Researcher: The surface this nanobody covers on 4a-hydroxytetrahydrobiopterin dehydratase combines a helix, the loop leading into it and strands near the N-terminus.

The target is: MQWNELNNTITKTFEFNSYLDGIDFVNEVANLAEQENHHPDIEIVYCKVTISLTTHDVGGLTDKDYKLAKLIDDLNI

The starting nanobody is: EVQLVESGGGLVQPGGSLRLSCAASGFTPGVYKMSWVRQAPGKGLEWVSYIVPEYDFINYADSVKGRFTISRDNSKNTLYLQMNSLRAEDTASYYCARNRVDDRDNIVWGQGTLVTVSS

A model of the two together, with the target as the first chain:
Amino acid sequence: MQWNELNNTITKTFEFNSYLDGIDFVNEVANLAEQENHHPDIEIVYCKVTISLTTHDVGGLTDKDYKLAKLIDDLNI
Amino acid sequence: EVQLVESGGGLVQPGGSLRLSCAASGFTPGVYKMSWVRQAPGKGLEWVSYIVPEYDFINYADSVKGRFTISRDNSKNTLYLQMNSLRAEDTASYYCARNRVDDRDNIVWGQGTLVTVSS
Repeated sequence: MQWNELNNTITKTFEFNSYLDGIDFVNEVANLAEQENHHPDIEIVYCKVTISLTTHDVGGLTDKDYKLAKLIDDLNI
Repeated sequence: EVQLVESGGGLVQPGGSLRLSCAASGFTPGVYKMSWVRQAPGKGLEWVSYIVPEYDFINYADSVKGRFTISRDNSKNTLYLQMNSLRAEDTASYYCARNRVDDRDNIVWGQGTLVTVSS
């Protein structure tokens, strides 16, 4: 599934076989966010995790958003 | 010095296909957002698709998803737009554009190539 852009935000939903696999994914995303000093919005609903990225102080998308999206996609899930 | 030259436009019947090319020169490939933007006769600009090669990120307007495919050939410094299942509403001048993700004030445009979808 591709990242979808709407309203200066890119969003992607990841699906997992179990709730705890989703939580493990969220922890990996959190580690990347701390590493990059750039933090997405994260929504967990059952075995679905939705990541949303934007750069708030710019009011739009920046290299930080696209970089973090790539790092998240490269996670082994 | 920086140049974008589009080609591949023409007359095609509905349901047909075309591949547009954008030959780029005068800048380092892979560090710029590259876009296809179209303008139907008498209308405003409509973005079609973009690629951010540094991060392997591709996006499409809803109106072209599933029909159009953006791609690049780094060896030729060329951006492509494969257009399938063309419709009359795809009739437009198609422009290639380049900018840094965080610099919307410094956009380089090509001159455009006309696509006409008509019976």

How does it sit, numbering each chain sequentially?

Modeller: Binder CDR2 makes most of the contacts, reaching target Trp3, Glu5 and Ile10 and the helix bearing Asp63, Tyr66, Lys67 and Lys70. CDR3 meets the helix's start. All structures and binding changes here are computed, not measured.

Researcher: Every replacement is in the binder. What does Phe57Tyr do to complex formation?

Modeller: It is predicted to be strongly disfavoured. Phe57 in CDR2 rests against target Trp3, Ile10 and Tyr66, and the mutant cannot be placed reliably. The added hydroxyl may suit this nonpolar patch poorly.

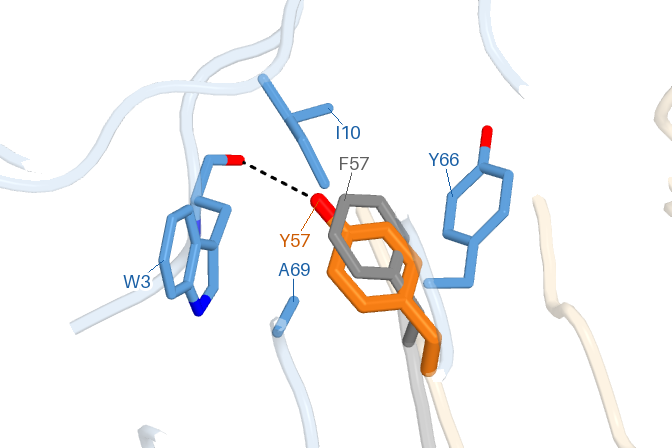
Phe57Tyr near target Trp3, Ile10, Tyr66 and Ala69, with old side chain gray, new orange and target blue. Dashes in these pictures mark polar contacts in a single prediction; the text counts only contacts that most of the models share.

Researcher: Would Phe57Asp beat the starting design?

Modeller: Probably not; it is predicted to fall far short, with no dependable binding position. A short carboxylate is costly to bury and presumably cannot replace the ring.

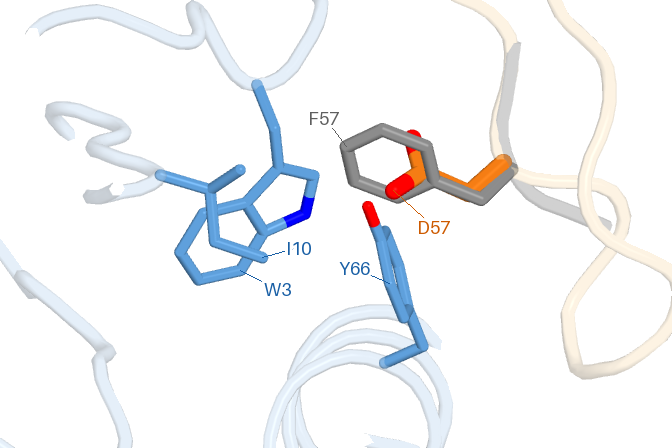
Phe57Asp overlaid on the earlier pose, near target Trp3, Ile10 and Tyr66.

Researcher: Does Glu54Gln + Phe57His + Asn59Asp improve recognition?

Modeller: No, predicted recognition worsens sharply, and placement is uncertain. Among these CDR2 replacements, Gln54 removes a like charge near target Asp63, but Asp59 adds one near target Glu5, and His57 makes the ring polar. Their effects cannot be separated.

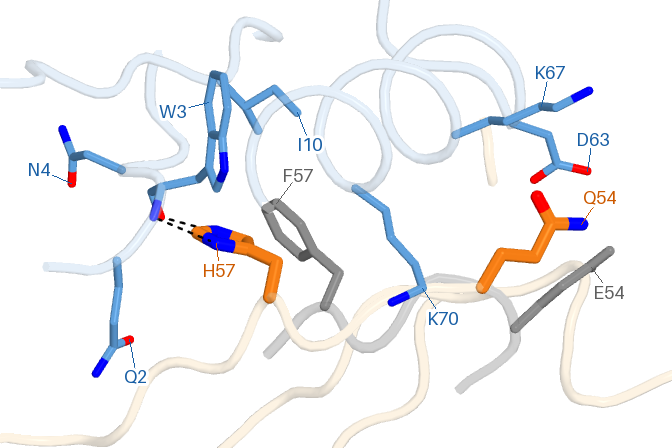
Phe57His and Glu54Gln near target Trp3, Ile10, Asp63 and Lys67.

Researcher: Is the interaction reinforced by Tyr50Thr + Tyr55Phe + Val101Thr?

Modeller: No, it is likely badly undermined, and no convincing complex emerges. Binder Tyr50 hydrogen-bonds to target Glu5 and Tyr66, Tyr55 to target Asp63, and Val101 leans on target Thr62 and Tyr66. Removing both phenolic hydroxyls while making position 101 polar plausibly weakens several supports together.

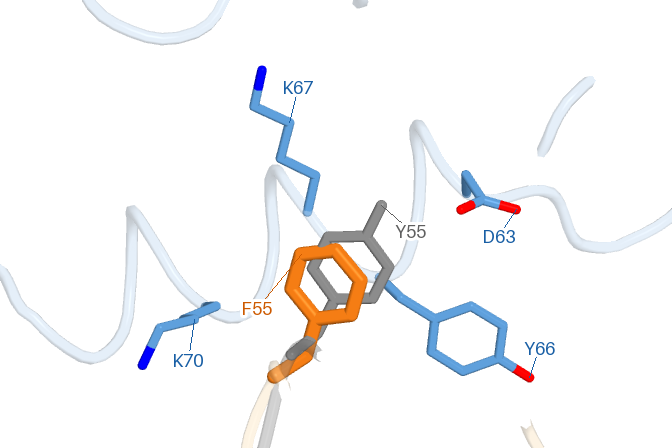
Tyr55Phe overlaid on the earlier pose, near target Asp63, Tyr66, Lys67 and Lys70.

Researcher: Is binding impaired by Val31Thr + Arg100Ile?

Modeller: Not at all; it is predicted to be enhanced. In CDR1, Thr31 gains a hydrogen bond to target Asp63, while CDR3 position 100 has no lasting contact before or after. Binder Asp102 now bonds to the Asp63 backbone, and binder Glu54 no longer sits near that like charge. Neither replacement can be credited alone, but this becomes the working design.

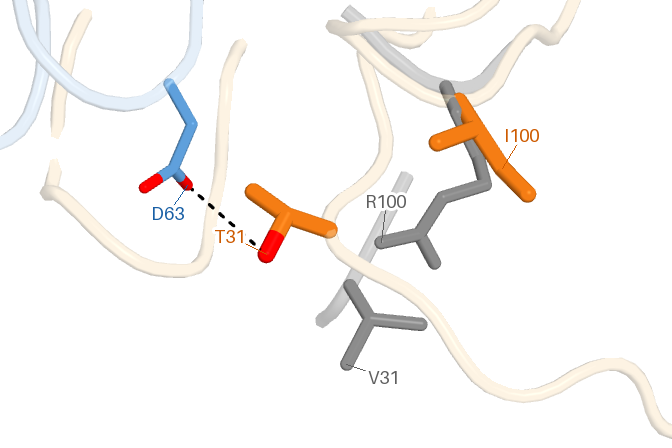
Val31Thr and Arg100Ile with target Asp63.

Researcher: Briefly, Met34Asp and binding?

Modeller: The prediction improves, so it is kept. Neither residue at this CDR1 position makes steady target contact. Elsewhere, binder Asn59 gains a hydrogen bond to target Glu5, and Val101 meets target Asp63 as Thr31 loses its bond there. The effect seems indirect. Position 34 usually points into the nanobody core, so folding with aspartate would need checking.

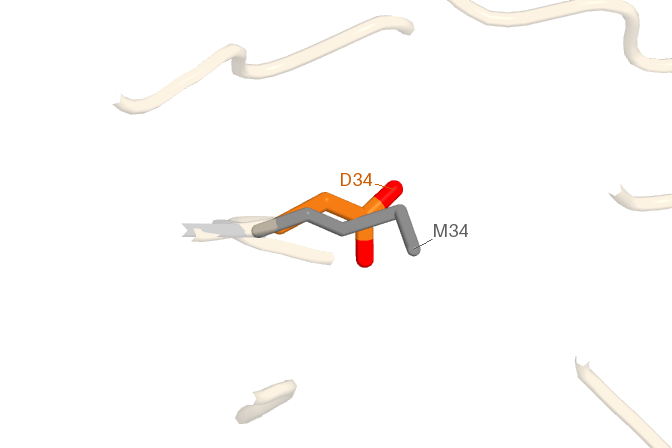
Met34Asp, with no target residue close enough to draw.

Researcher: How does Thr31Val + Asn59Thr + Arg104Pro affect complex formation?

Modeller: It is predicted to be favoured, and all three are carried forward. Thr59 trades asparagine's bond to target Glu5 for one to the target Trp3 backbone, perhaps anchoring that chain edge. Position 31 still only grazes target Asp63, and CDR3 Pro104 drops arginine's faint contacts around target Leu61. Binder Lys65 bonds to target Asn4, while Val101 leaves Asp63. No single cause is isolated.

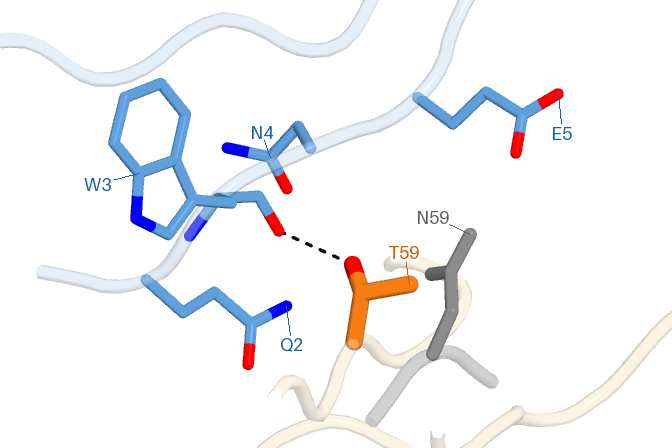
Asn59Thr near target Gln2, Trp3, Asn4 and Glu5.

Researcher: Would Tyr50His + Phe57Met beat the working design?

Modeller: Probably not; it is expected to fall far short. His50 loses tyrosine's bonds to target Glu5 and Tyr66. Met57 retains target Trp3 and Tyr66 but misses Ile10 and Ala69, which Phe57 reaches in the working design. Binder Lys33 picks up Glu5 and Tyr66, apparently without compensating.

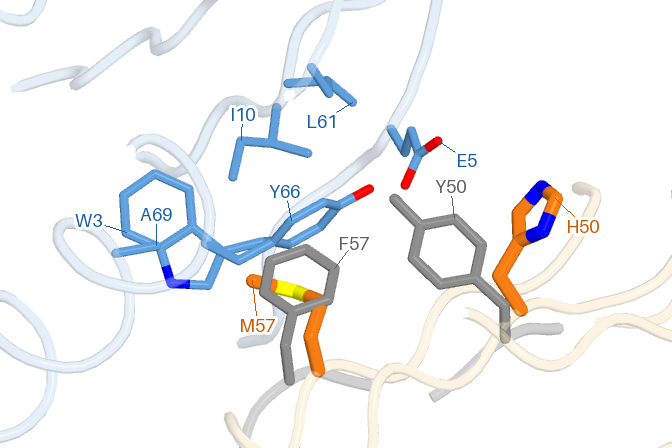
Phe57Met and Tyr50His near target Trp3, Glu5, Ile10 and Tyr66.

Researcher: Does Tyr55Trp + Phe57Ile + Val101Tyr give better recognition?

Modeller: No, predicted recognition is much worse, without a trustworthy arrangement. Tyr55 lies along target Asp63, Tyr66, Lys67 and Lys70. Larger rings at 55 and 101 may crowd that helix, while Ile57 lacks phenylalanine's flat face.

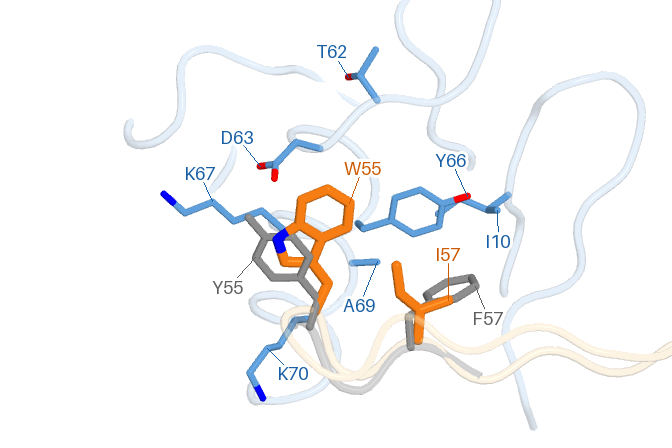
Tyr55Trp and Phe57Ile overlaid on the earlier pose, near target Ile10, Asp63 and Tyr66.

Researcher: On the current working design, does Phe57Tyr reinforce the interaction?

Modeller: No, it is likely undermined. This time the ring sits against target Trp3, Ile10 and Tyr66, but loses Ala69. Binder Thr59 gains a bond to target Gln2, and Lys65 loses its bond to target Asn4. Both backgrounds suggest the hydroxyl is unwelcome.

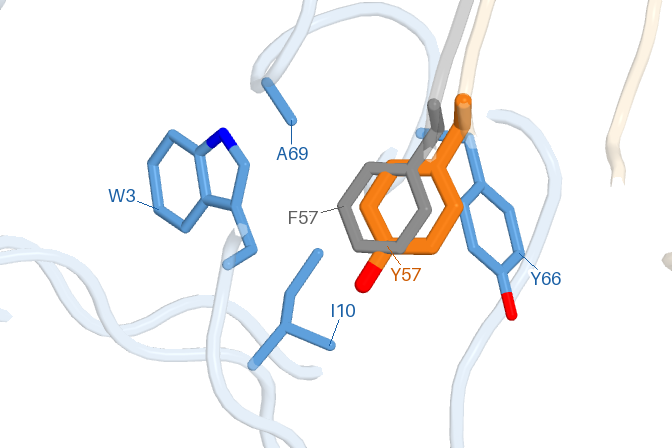
Phe57Tyr near target Trp3, Ile10, Tyr66 and Ala69.

Researcher: Is binding impaired by Tyr55Arg + Ile58Ala + Val101Ala?

Modeller: Yes, severely in the prediction, which settles on no clear pose. Arginine could pair with target Asp63 but would also face target Lys67 and Lys70. Ala101 offers less surface to target Thr62 and Tyr66, whereas Ile58 only brushes target Gln2 and Trp3 to begin with.

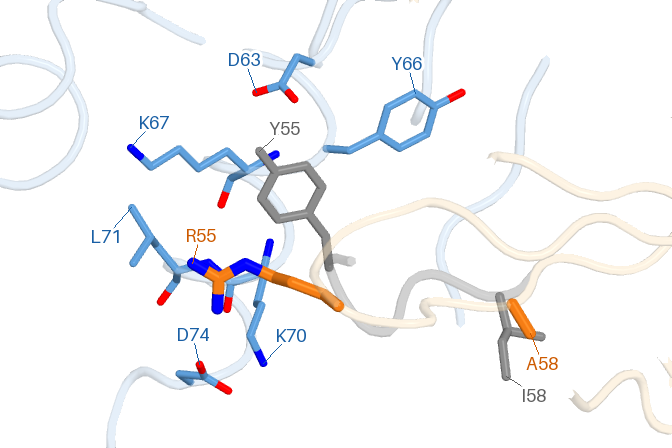
Tyr55Arg and Ile58Ala overlaid on the earlier pose, near target Asp63, Lys67 and Lys70.

Researcher: In short, Lys33Tyr and binding?

Modeller: A large predicted impairment. Lys33 in CDR1 only skims target Glu5, whereas tyrosine rests against target Tyr66 and hydrogen-bonds to it. The contacts do not explain the loss, though removing a positive charge near Glu5 may matter.

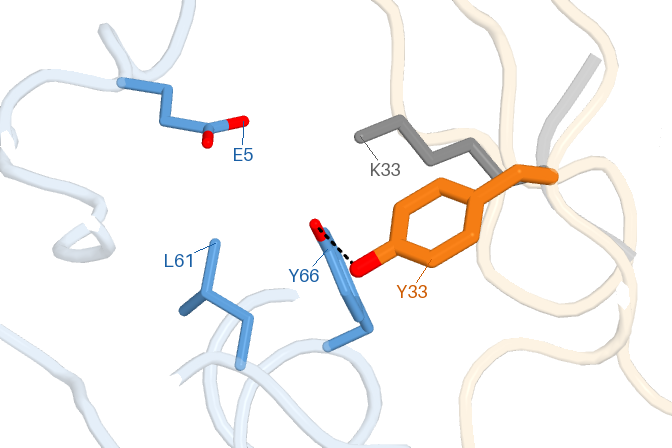
Lys33Tyr near target Glu5, Leu61 and Tyr66.

Researcher: What does Thr59Arg + Asp102Trp do to complex formation?

Modeller: It is predicted to be strongly disfavoured. Arg59 keeps the target Trp3 backbone bond and adds a salt bridge to target Glu5. Trp102 touches target Thr62 but gives up aspartate's bond to the target Asp63 backbone. Binder Val31 now meets Asp63, yet Tyr55 and Lys65 lose their hydrogen bonds. Those losses seem to outweigh the gains.

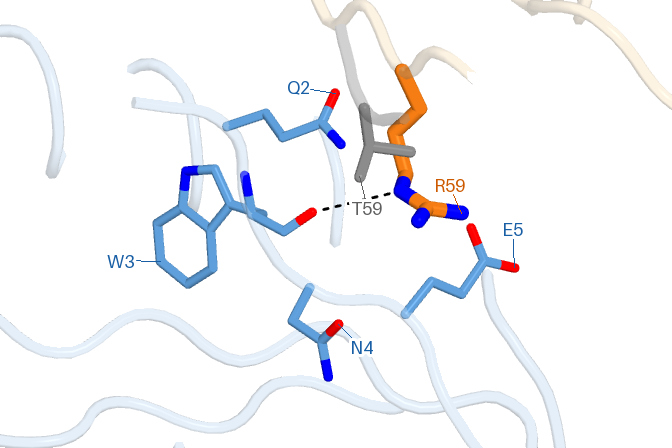
Thr59Arg near target Gln2, Trp3, Asn4 and Glu5.

Researcher: Would Asp34Met + Thr59Asn + Ile100Arg outperform the working design?

Modeller: Probably not; these reversions are predicted to fall far short. Asn59 loses the target Trp3 backbone bond, and binder Tyr55 and Asp102 both lose their bonds to target Asp63. Positions 34 and 100 still make no steady contact, so any influence they have is presumably through loop shape or overall charge.

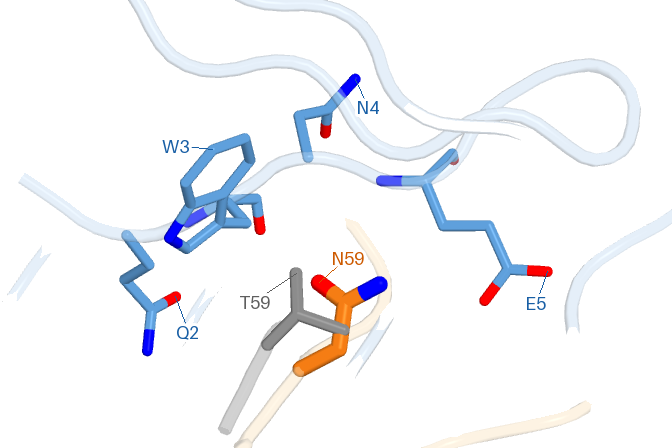
Thr59Asn near target Gln2, Trp3, Asn4 and Glu5.

Researcher: Does Tyr50Met + Val52Lys improve recognition?

Modeller: No, predicted recognition deteriorates greatly, and the binder's position is uncertain. Methionine cannot reproduce Tyr50's hydroxyl bonds, and Lys52 puts a long, charged chain where valine nestles against target Tyr66. Either could be responsible.

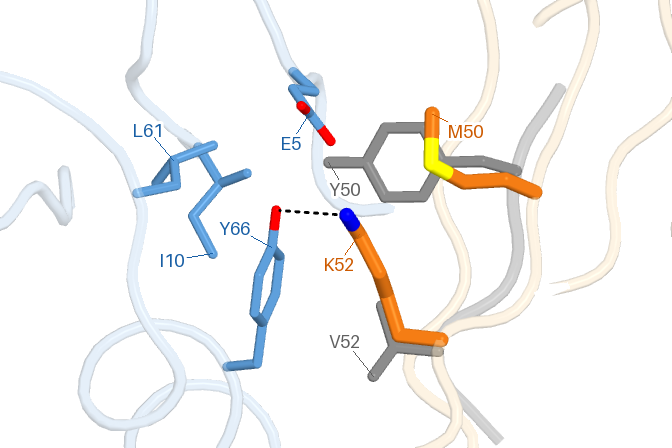
Tyr50Met and Val52Lys near target Glu5, Ile10, Leu61 and Tyr66.

Researcher: Is the interaction strengthened by Tyr50Gly + Phe57Leu + Ile58Leu?

Modeller: No, it is likely undermined. Gly50 loses contact, and Leu57 keeps only target Trp3 and Tyr66. Leu58 gains backbone hydrogen bonds with target Met1 and Trp3, and binder Lys33 engages target Glu5 and Tyr66. However, binder Thr59 and Asp102 lose their bonds, and Val101 leaves target Thr62. The new contacts appear to be incomplete compensation.

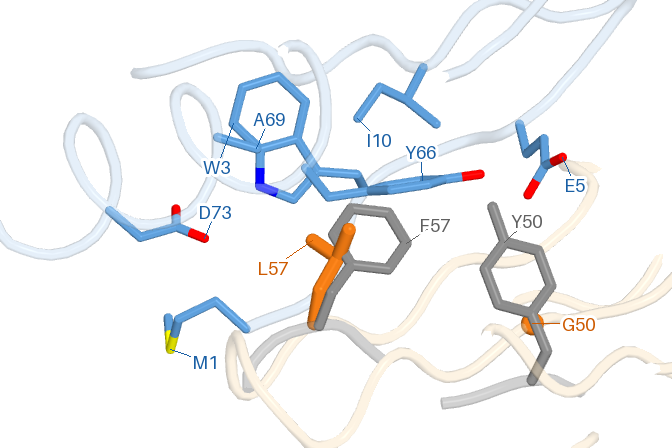
Phe57Leu and Tyr50Gly near target Trp3, Glu5, Ile10 and Tyr66.

Researcher: Does Tyr55Trp + Phe57Val + Ile58His impair binding?

Modeller: Yes, predicted binding suffers heavily, with no reliable docking. Trp55 lacks the hydroxyl that bonds to target Asp63, and Val57 is probably too small to span the nonpolar patch. The part played by His58, at the interface's edge, is unclear.

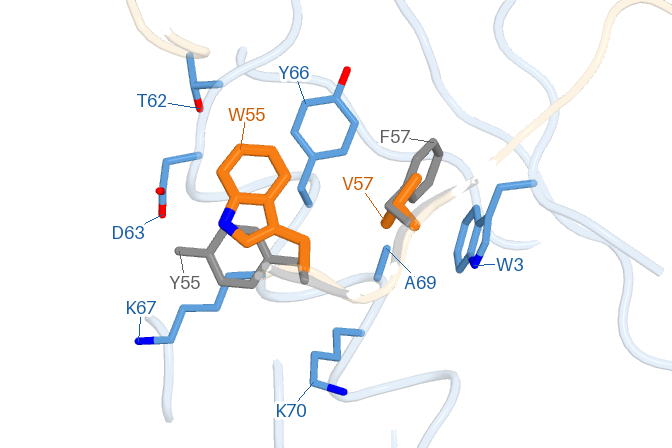
Tyr55Trp and Phe57Val overlaid on the earlier pose, near target Trp3, Asp63 and Tyr66.

Researcher: Briefly, Val31Thr + Glu54Ala + Thr59Asn and binding?

Modeller: It is predicted to weaken. Position 31 still only grazes target Asp63, and position 54 has no steady contact either way. Asn59 bonds to target Glu5 instead of the Trp3 backbone. That suggests threonine's backbone bond is preferable, though it is never tested alone.

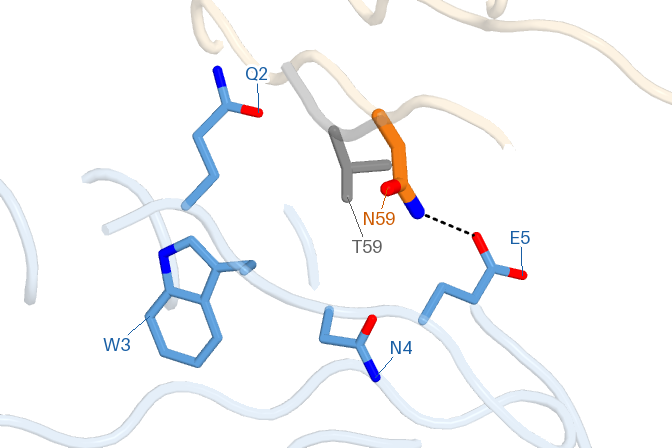
Thr59Asn near target Gln2, Trp3, Asn4 and Glu5.

Researcher: How does Tyr50Trp affect complex formation?

Modeller: It is predicted to be strongly disfavoured. Tryptophan keeps the bond to target Glu5 but loses contact with target Tyr66. Binder Lys33 engages both, while Lys65 loses target Asn4. Tyrosine's ability to bridge Glu5 and Tyr66 seems to matter more than ring size.

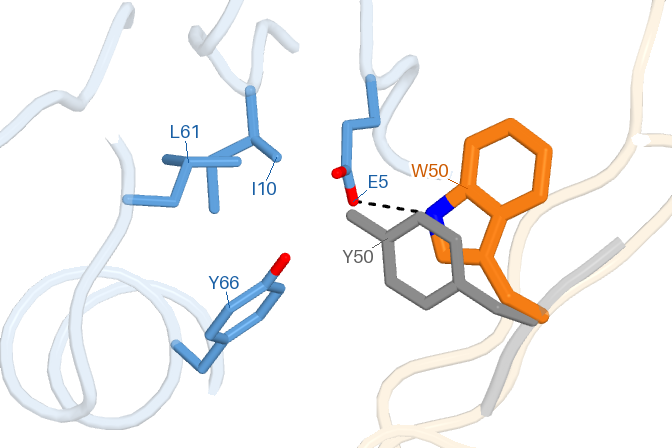
Tyr50Trp near target Glu5, Ile10, Leu61 and Tyr66.

Researcher: Which design comes out best, and what does this target want?

Modeller: The best carries Met34Asp + Asn59Thr + Arg100Ile + Arg104Pro. Its predicted binding is far better than the start's, with a confidently modelled interface.

Its sequence is: EVQLVESGGGLVQPGGSLRLSCAASGFTPGVYKDSWVRQAPGKGLEWVSYIVPEYDFITYADSVKGRFTISRDNSKNTLYLQMNSLRAEDTASYYCARNIVDDPDNIVWGQGTLVTVSS

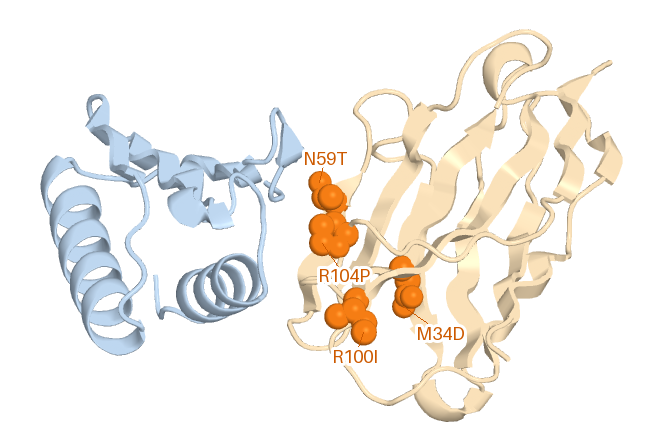
The final complex, target pale blue and binder pale orange, with side chains that differ from the start as orange spheres.

Modeller: The predictions favour surrounding target Tyr66 with binder Tyr50, Val52, Tyr55, Phe57 and Val101. The clearest preferences are an unsubstituted phenyl ring at 57, against target Trp3, Ile10 and Ala69, and tyrosine at 50, bridging target Glu5 and Tyr66. Combined replacements also point to tyrosine at 55 for target Asp63, and compact nonpolar residues at 52 and 101.

Around that core, the favoured design has Asp56 pairing with target Lys70, Thr59 and Asp102 bonding to target backbone, and framework Tyr60 and Lys65 meeting target Gln2 and Asn4. Asp34 and Ile100 accompany predicted gains without steady contact. The predictions argue against polar groups at 57, tryptophan at 50, tyrosine at 33, and new contacts made at the expense of the existing hydrogen bonds to target Asp63.